# Fitting a nanobody to molybdenum cofactor guanylyltransferase

This site poses a mixed chemical problem: a glycine-rich loop offers mostly backbone, while the surrounding arginines offer positive charge on long, flexible side chains. The target is molybdenum cofactor guanylyltransferase from Wohlfahrtiimonas, and the binder is a 116-residue nanobody.

Target sequence: MSRIIGLILSGGAGSRLGGVNKGLVDIAGKPLAAHVYDRLAPQVDAVYLSANHDQAAYRNICANIIEDQPEFYRDGPLAGLHSLIPYVDADDLIQVVTCDAPLLPRDLVAVQQDYLRAHQLDAVWPSDGERDHYGVLMVKGRCLPELTQLLKDQKRRIRDFLTQMNSGAVPFADPTAFINGNDSAALERIATILKDKTC

Starting nanobody: QVQLVESGGGLVRTGGSLRLSCAASGSISEDVSMKWYRQAPGLQREWIATIEDDGPNDYASSVEGRFTGSRENEETVYLYLNNLEPEDTAVYYCEVEDLLRDEDYWGQGTQVTVSS

Modelled complex:
């Protein structure tokens, strides 16, 4: 029986915003990554969080912390996805999200899974009419082994991975659902939406 | 809407040194790759360095041992040019690859001129 496995990517260097890991920045009473976890966890069977530092703090958010393999340490988001390989089966679906997108749709996984199956795709990502959100991809577990050769070839873009398979964009109507907390203005907007409650 | 601004170029004598900087303005994603290129008159743009957050940088053989890069944060990188030679005369560019958005950003470049 196939599972749906969530993966939260904690992101880059950790030196941004004055040396604080972005996923650990508090917004509306808890860390950005905690908001992401709360949106993703109800939609999946298990959640892993990829982090190369601050693991003790992230463990307060997600019990399953994974780290890049030594060969691909800090080689970008594909290295984080590669670290999930030992924990997934070929028939699993993997829902990847970034730690700075706390407004993910509560039906994200269901919508992407239905689209992937209806169109016989190996991977999908949301498109909101303004932007493709490759960091919010769903992919079949059987596709993950291809990451090893990509990383050895120094291919680090998520798009480099997606071109290896049948993949496509899933329409989502609301661009605010995928807003990233990349700066103070974005964080303020996110905080306002979260305090407006509900869902 | 990320813009990159290179600075620090100028005229220097053979054997001299310069520090180039590249600063991103606007909000970039958390997963980027930052690189330096140069383009001498009449030649193709040449990769010269990839600047890593945490770990050793990669350099083209033509500059290894003379040029050193560093990254201050996700938005700013430096390239230290030492023991400059006339062959190093070029416009120097930084590139930011957004690994999540599949987007490339380039600066307008900064001119380095090495006189004998």
């Amino acid at each position: 029986m196939s599972r749906i496995i969530g993966l939260i990517l904690s992101g880059g260097a950790g030196s941004r915003l004055g040396g604080v890991n972005k996923g650990l920045v508090d917004i509306a009473g808890k860390p950005l990554a905690a908001h992401v976890y709360d949106r993703l966890a109800p939609q999946v069977d298990a959640v892993y969080l990829s982090a190369n530092h601050d693991q003790a703090a992230y463990r307060n958010i997600c019990a399953n912390i994974i780290e890049d393999q030594p060969e691909f340490y800090r080689d970008g988001p594909l290295a984080g996805l590669h670290s999930l390989i030992p924990y997934v089966d070929a028939d699993d679906l993997i829902q990847v999200v970034t730690c700075d997108a706390p407004l993910l749709p509560r039906d994200l996984v269901a919508v992407q899974q239905d689209y992937l199956r209806a169109h016989q795709l190996d991977a999908v990502w949301p498109s909101d009419g303004e932007r493709d959100h490759y960091g919010v991809l769903m992919v079949k577990g059987r596709c993950l082994p291809e990451l090893t050769q990509l990383l050895k070839d120094q291919k680090r873009r998520i798009r480099d991975f997606l071109t290896q398979m049948n993949s496509g964009a899933v329409p989502f109507a609301d661009p605010t659902a995928f807003i990233n907390g990349n700066d103070s203005a974005a964080l303020e907007r996110i905080a306002t939406i979260l305090k407006d409650k509900t869902c | 809407q990320v813009q990159l601004v290179e600075s620090g170029g100028g005229l220097v004598r053979t054997g001299g040194s310069l520090r180039l900087s590249c600063a991103a303005s606007g909000s970039i994603s958390e997963d980027v790759s930052m690189k330096w290129y140069r383009q001498a008159p009449g030649l193709q743009r040449e990769w010269i360095a990839t600047i890593e957050d945490d770990g050793p940088n990669d350099y083209a053989s033509s500059v290894e041992g003379r040029f050193t890069g560093s990254r201050e944060n996700e938005e700013t990188v430096y390239l230290y040019l030492n023991n400059l030679e006339p062959e190093d005369t070029a416009v120097y560019y930084c590139e930011v690859e957004d690994l999540l958005r599949d987007e490339d950003y380039w600066g307008q470049g900064t001119q380095v001129t090495v006189s004998s």

All structures and binding changes come from a structure prediction model's assessment of each variant's interface, not from measurement. Numbering is sequential along each chain and follows no antibody scheme. Mutated positions are always the binder's, and each candidate is compared with its parent, the best design so far.

Of the binder's loops, CDR1 starts against target Gly11 and Pro77, CDR2 against target Arg74 and Arg156, and CDR3 against target Arg131 and Arg156 to Arg159.

## 1. Position 102

The binder bearing tyrosine in place of Asp102 is predicted to stick far worse than the parent. This CDR3 aspartate forms salt bridges with target Arg157 and Arg159 and rests against target Tyr134. The candidate cannot be placed reliably, so blaming the lost charge is only an inference.

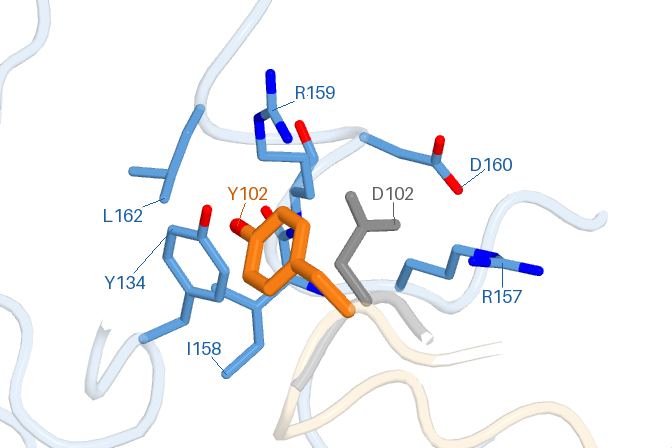
Tyrosine (orange) in place of Asp102 (gray), with the variant laid onto the parent's pose near target Tyr134, Arg157 and Arg159 (blue). In every panel, a dashed line is a polar contact in that particular model; the text goes by what most predictions agree on, which may be fewer bonds.

## 2. Position 30

Leucine in place of Glu30 stabilizes the modelled complex and is carried forward. In CDR1, the glutamate touches target Gly11 but sits near the like charge of target Asp100. Leucine nestles among target Ser10, Gly11, Ser15, Lys22, Thr98 and Cys99, with backbone hydrogen bonds to target Gly12 and Ser15. It probably both relieves repulsion and fills a pocket.

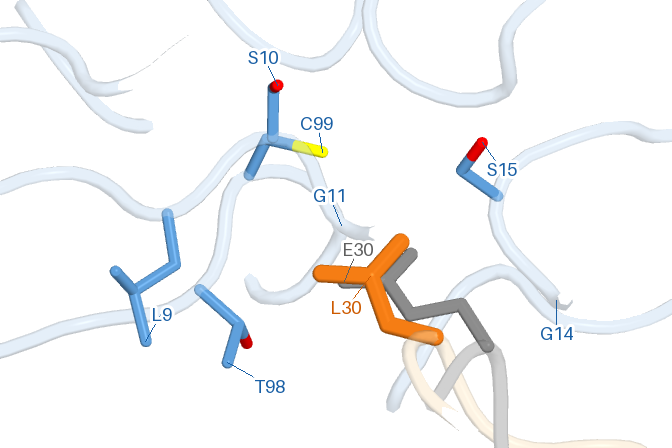
Leucine in place of Glu30, with target Ser10, Gly11, Ser15, Thr98 and Cys99.

## 3. Position 53

With glutamate in place of Asp53, the binder is expected to grip about as tightly as the parent, which stays. Either acid in this CDR2 position lies against target Ala13, so the extra length apparently adds little.

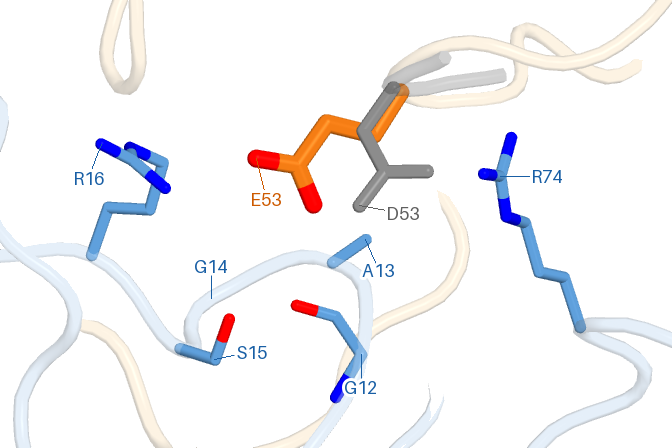
Glutamate in place of Asp53, near target Ala13 and Arg16.

## 4. Positions 29 and 54

The prediction is that arginine in place of Ser29, with serine in place of Asp54, greatly weakens binding. Position 29 only grazes the target either way, while position 54 in CDR2 loses its salt bridge to target Arg74. Binder Leu30 also loses part of its hold on the glycine-rich loop. Neither mutation can be blamed alone.

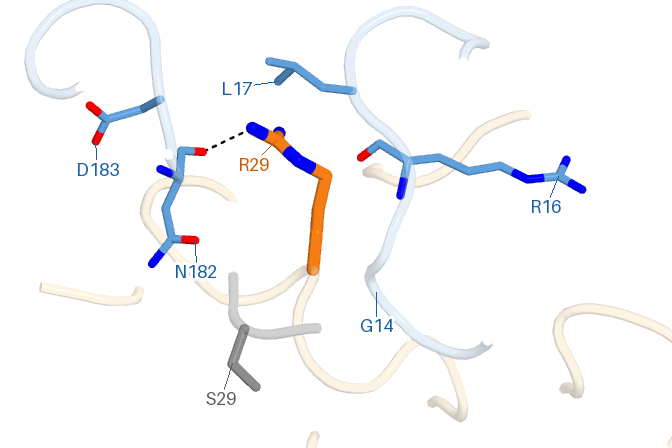
Arginine in place of Ser29, with the parent laid onto the new pose near target Gly14, Arg16 and Asn182.

## 5. Positions 28 and 52

The binder bearing leucine in place of Ile28 and phenylalanine in place of Glu52 is predicted to stick better, and becomes the parent. Position 28 loses a backbone hydrogen bond to target Lys22. In CDR2, Phe52 lies against target Arg74, which the glutamate only brushes, and binder Asp54 and Pro56 gain hydrogen bonds to target Tyr73 and Arg74, respectively. Aromatic rings pair well with arginine, although the two mutations are not tested separately.

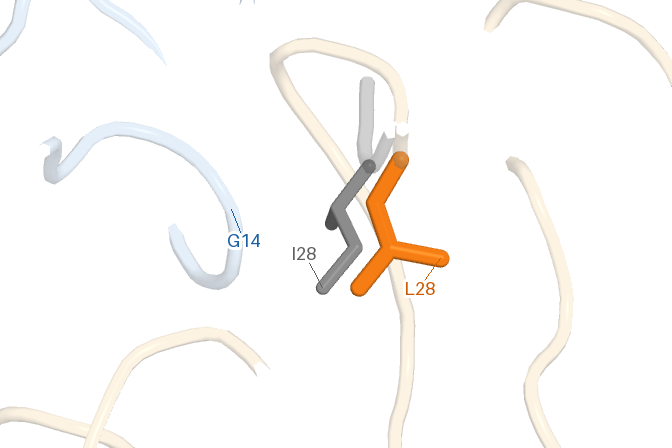
Leucine in place of Ile28, beside target Gly14.

## 6. Position 53

Glutamine in place of Asp53 leaves the computed stability about unchanged and is not kept. It settles against target Arg16, which aspartate hardly reaches, but binder Asp54 loses its hydrogen bond to target Tyr73 and salt bridge to target Arg74. Gains and losses may cancel.

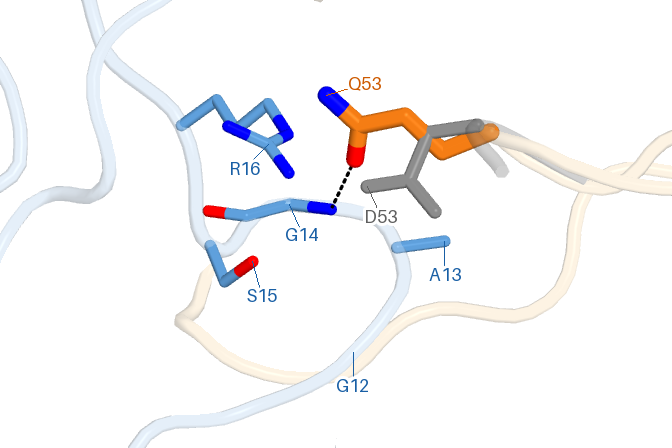
Glutamine in place of Asp53, alongside target Gly12 to Arg16.

## 7. Positions 32 and 102

With glycine in place of Val32 and serine in place of Asp102, the predicted grip is far looser than the parent's. Glycine gives up valine's packing and backbone hydrogen bond with target Ala13. Serine hydrogen-bonds to the backbone of target Ile158 and Arg159 but forms no salt bridges. A more flexible CDR1 and the missing charge could both contribute.

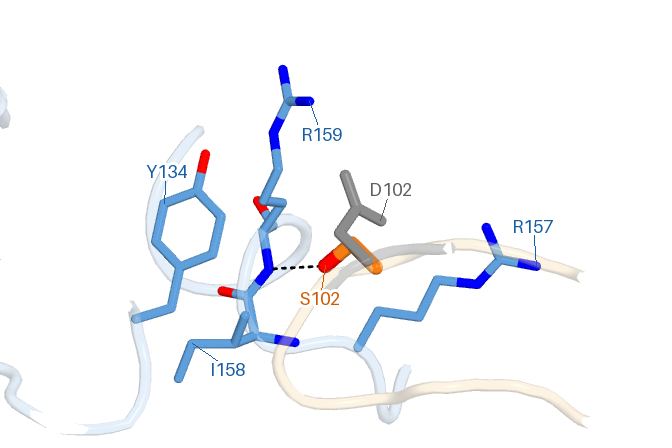
Serine in place of Asp102, with target Tyr134 and Arg157 to Arg159.

## 8. Position 30

Valine in place of Leu30 is expected to weaken binding. It still touches target Gly11, Thr98 and Asp100, but loses the rest of the pocket and the backbone hydrogen bonds. The shorter side chain seems unable to reach as deeply.

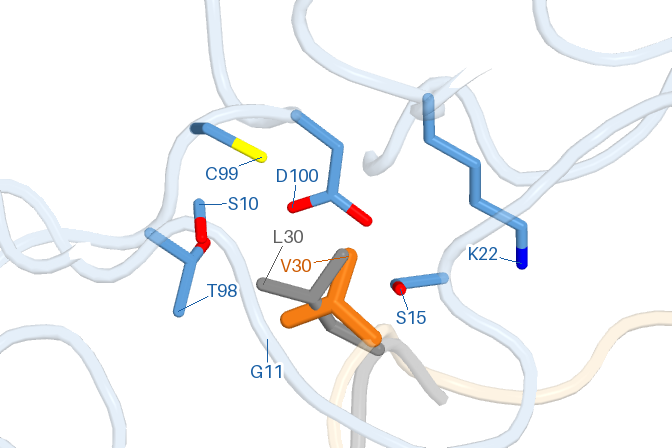
Valine in place of Leu30, among target Gly11, Ser15, Thr98 and Asp100.

## 9. Positions 32 and 52

The binder bearing aspartate in place of Val32 and tryptophan in place of Phe52 is predicted to stick far worse than the parent. Tryptophan keeps the contact with target Arg74, whereas aspartate loses the backbone hydrogen bond and close fit to target Ala13. That suggests position 32 is responsible, without clearing tryptophan.

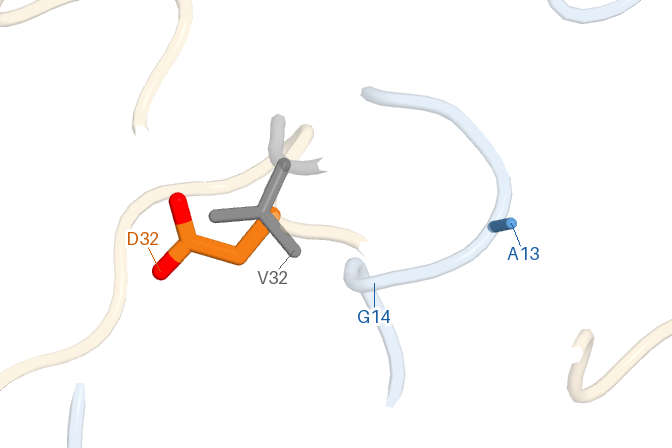
Aspartate in place of Val32, next to target Ala13 and Gly14.

## 10. Position 31

Valine in place of Asp31 strongly destabilizes the modelled complex. Aspartate fits against target Gly11, Gly76 and Pro77. Valine instead makes backbone hydrogen bonds with target Ala13 and Gly14, while binder Leu30 loses its own to target Gly12 and Ser15. CDR1 appears to slip into a poorer alignment.

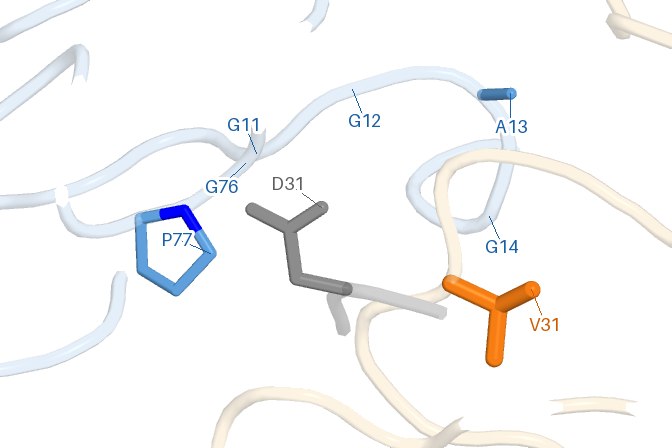
Valine in place of Asp31, with target Gly11 to Gly14, Gly76 and Pro77.

## 11. Positions 53 and 102

With tryptophan in place of Asp53 and tyrosine in place of Asp102, the binder is expected to grip more loosely than the parent. The rings lean on target Arg16 and Arg159, respectively. However, the salt bridges from position 102 disappear, as does that between binder Glu103 and target Arg131. The new packing probably fails to compensate.

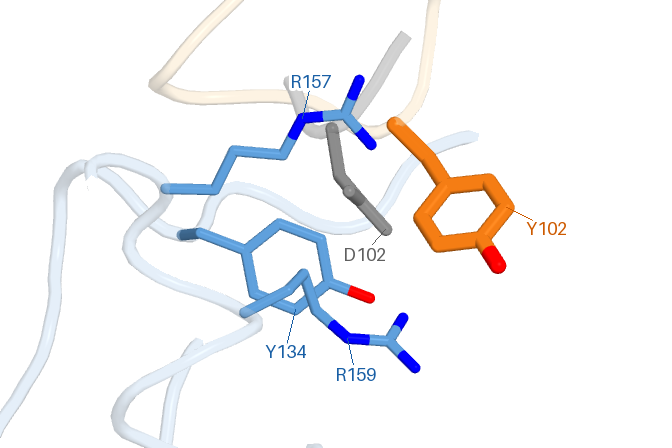
Tyrosine in place of Asp102, facing target Tyr134, Arg157 and Arg159.

## 12. Position 101

The prediction is that tyrosine in place of Arg101 strengthens binding, and it is carried forward. The CDR3 arginine presses against target Arg131, another positive charge. Tyrosine keeps that contact without the repulsion, extends to target Asp132 and His133, and hydrogen-bonds to target His133 and Asn180. Charge relief and added contacts plausibly both help.

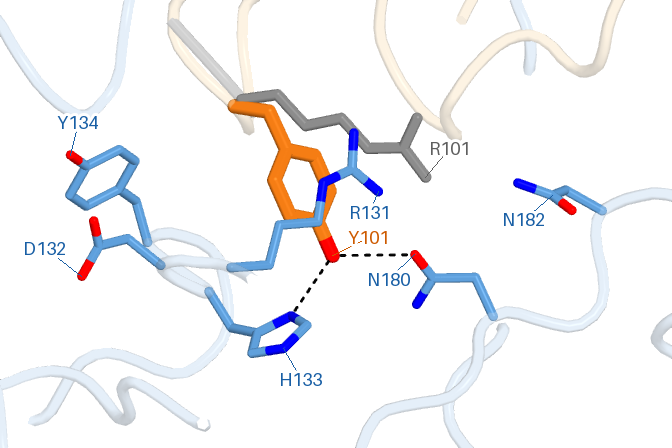
Tyrosine in place of Arg101, with target Arg131, Asp132, His133 and Asn180.

## 13. Positions 33 and 103

The binder bearing leucine in place of Ser33 and valine in place of Glu103 is predicted to stick about as well as the parent, which stays. Serine has no lasting contact, and leucine only skims target Arg156. Valine forfeits the salt bridge to target Arg131, suggesting that this pairing is dispensable or offset elsewhere.

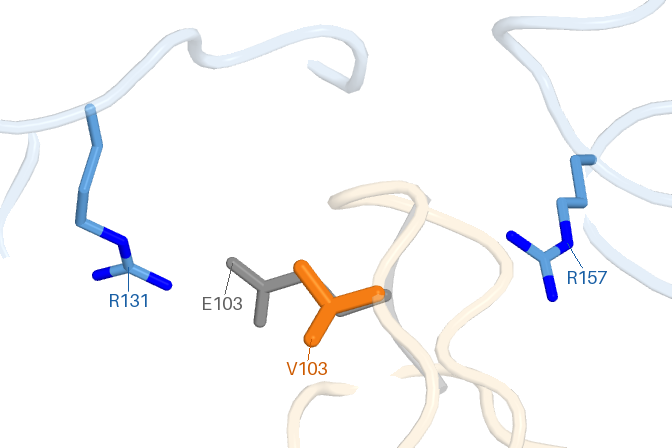
Valine in place of Glu103, near target Arg131 and Arg157.

## 14. Position 30

Valine in place of Leu30, now alongside binder Tyr101, destabilizes the modelled complex. This time the backbone hydrogen bonds survive, but contacts with target Ser10 and Cys99 are lost again. Incomplete filling of the pocket is therefore the likelier explanation for both valine candidates.

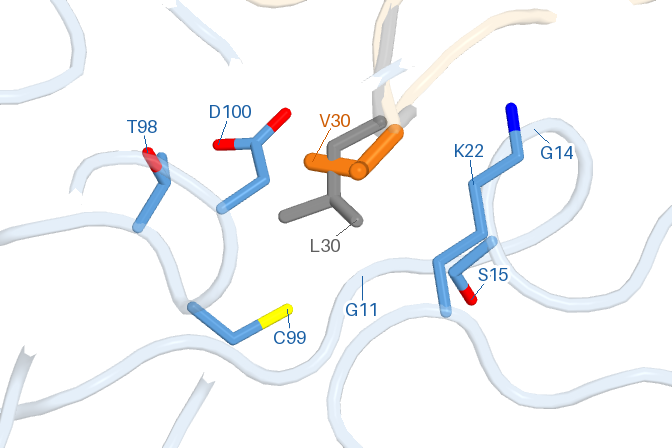
Valine in place of Leu30, with target Gly11, Ser15, Thr98 and Cys99.

## 15. Position 100

With alanine in place of Leu100, the predicted grip is far looser than the parent's. This CDR3 leucine sits among target Pro77, Thr98 and Ile158, whereas alanine makes only glancing contacts. Binder Leu30 and Val32 also lose contacts, so this hydrophobic packing may help seat CDR1 too.

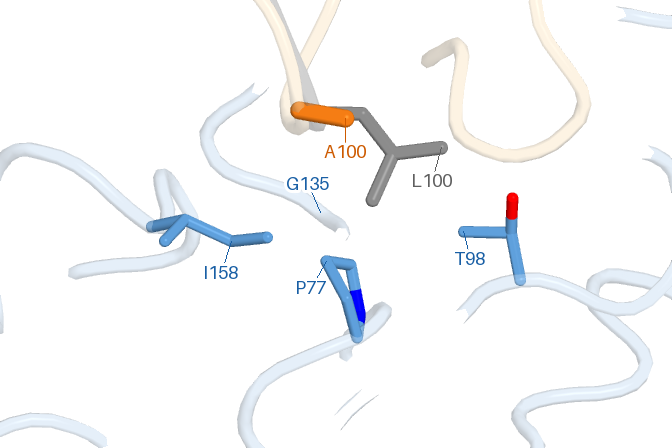
Alanine in place of Leu100, among target Pro77, Thr98, Gly135 and Ile158.

## 16. Positions 30 and 101

Phenylalanine in place of Leu30, with valine in place of Tyr101, is expected to weaken binding greatly. Phenylalanine touches only target Gly11 and Pro77 and loses the backbone hydrogen bonds, perhaps because it is too bulky for the pocket. Valine scarcely reaches target Arg131 and lacks tyrosine's hydrogen bonds. Either loss could dominate.

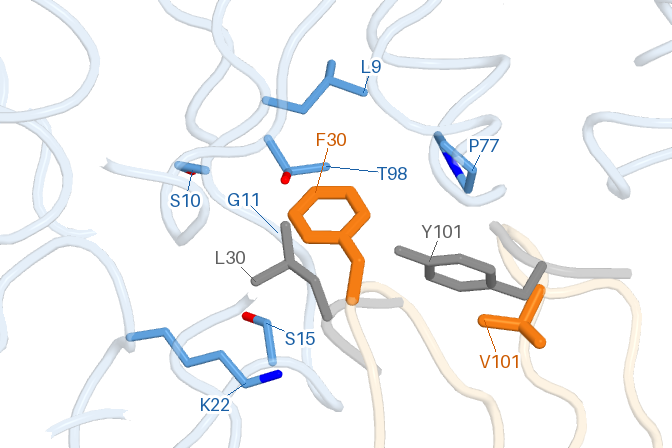
Phenylalanine in place of Leu30 and valine in place of Tyr101, in a view showing target Gly11, Pro77 and Thr98.

## 17. Position 102

The binder bearing tryptophan in place of Asp102 is predicted to stick far worse than the parent. The ring contacts target Tyr134, Arg159 and Thr163 but cannot form aspartate's salt bridges, and binder Tyr101 loses packing against target Asp132 and His133. Binder Asp104 picks up a bridge to target Arg159, apparently too little to compensate.

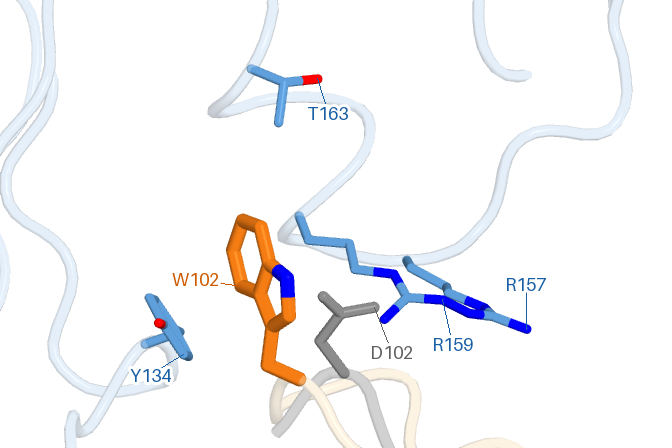
Tryptophan in place of Asp102, with target Tyr134, Arg157, Arg159 and Thr163.

## The resulting design

Candidate 12 is the best overall and is predicted to bind far better than the start, with a confidently modelled interface. It carries leucine in place of both Ile28 and Glu30, phenylalanine in place of Glu52, and tyrosine in place of Arg101.

Final sequence: QVQLVESGGGLVRTGGSLRLSCAASGSLSLDVSMKWYRQAPGLQREWIATIFDDGPNDYASSVEGRFTGSRENEETVYLYLNNLEPEDTAVYYCEVEDLLYDEDYWGQGTQVTVSS

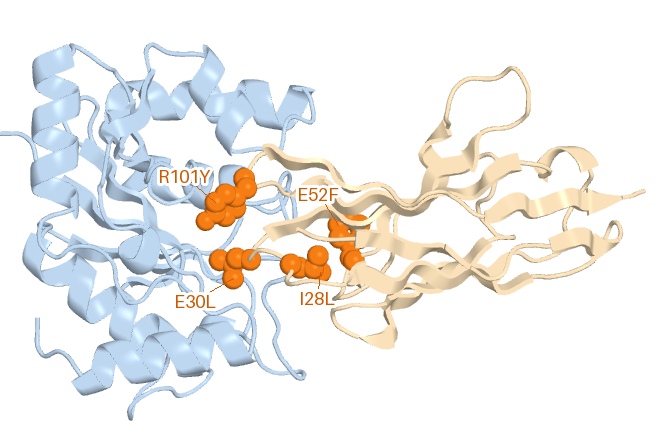
The final complex, with the target pale blue, the binder pale orange and side chains that differ from the start as orange spheres.

## What the target wants

In the binder's CDR1, the predictions favor leucine at position 30 over an acid or the shorter valine, with Asp31 and Val32 holding the chain along the target's glycine-rich loop. In CDR2, they favor Phe52 and Asp54 beside target Arg74, though that evidence comes from paired mutations.

In CDR3, they favor a sizeable hydrophobic side chain at 100, a neutral, hydrogen-bonding ring at 101, and aspartate at 102 to engage target Arg157 and Arg159. Every candidate lacking that aspartate fares worse. Binder positions 33, 53 and 103 appear more tolerant.

The predictions argue against placing like charges beside target Asp100 or Arg131, shrinking binder Leu30 or Leu100, and trading the salt bridges of binder Asp102 for aromatic bulk.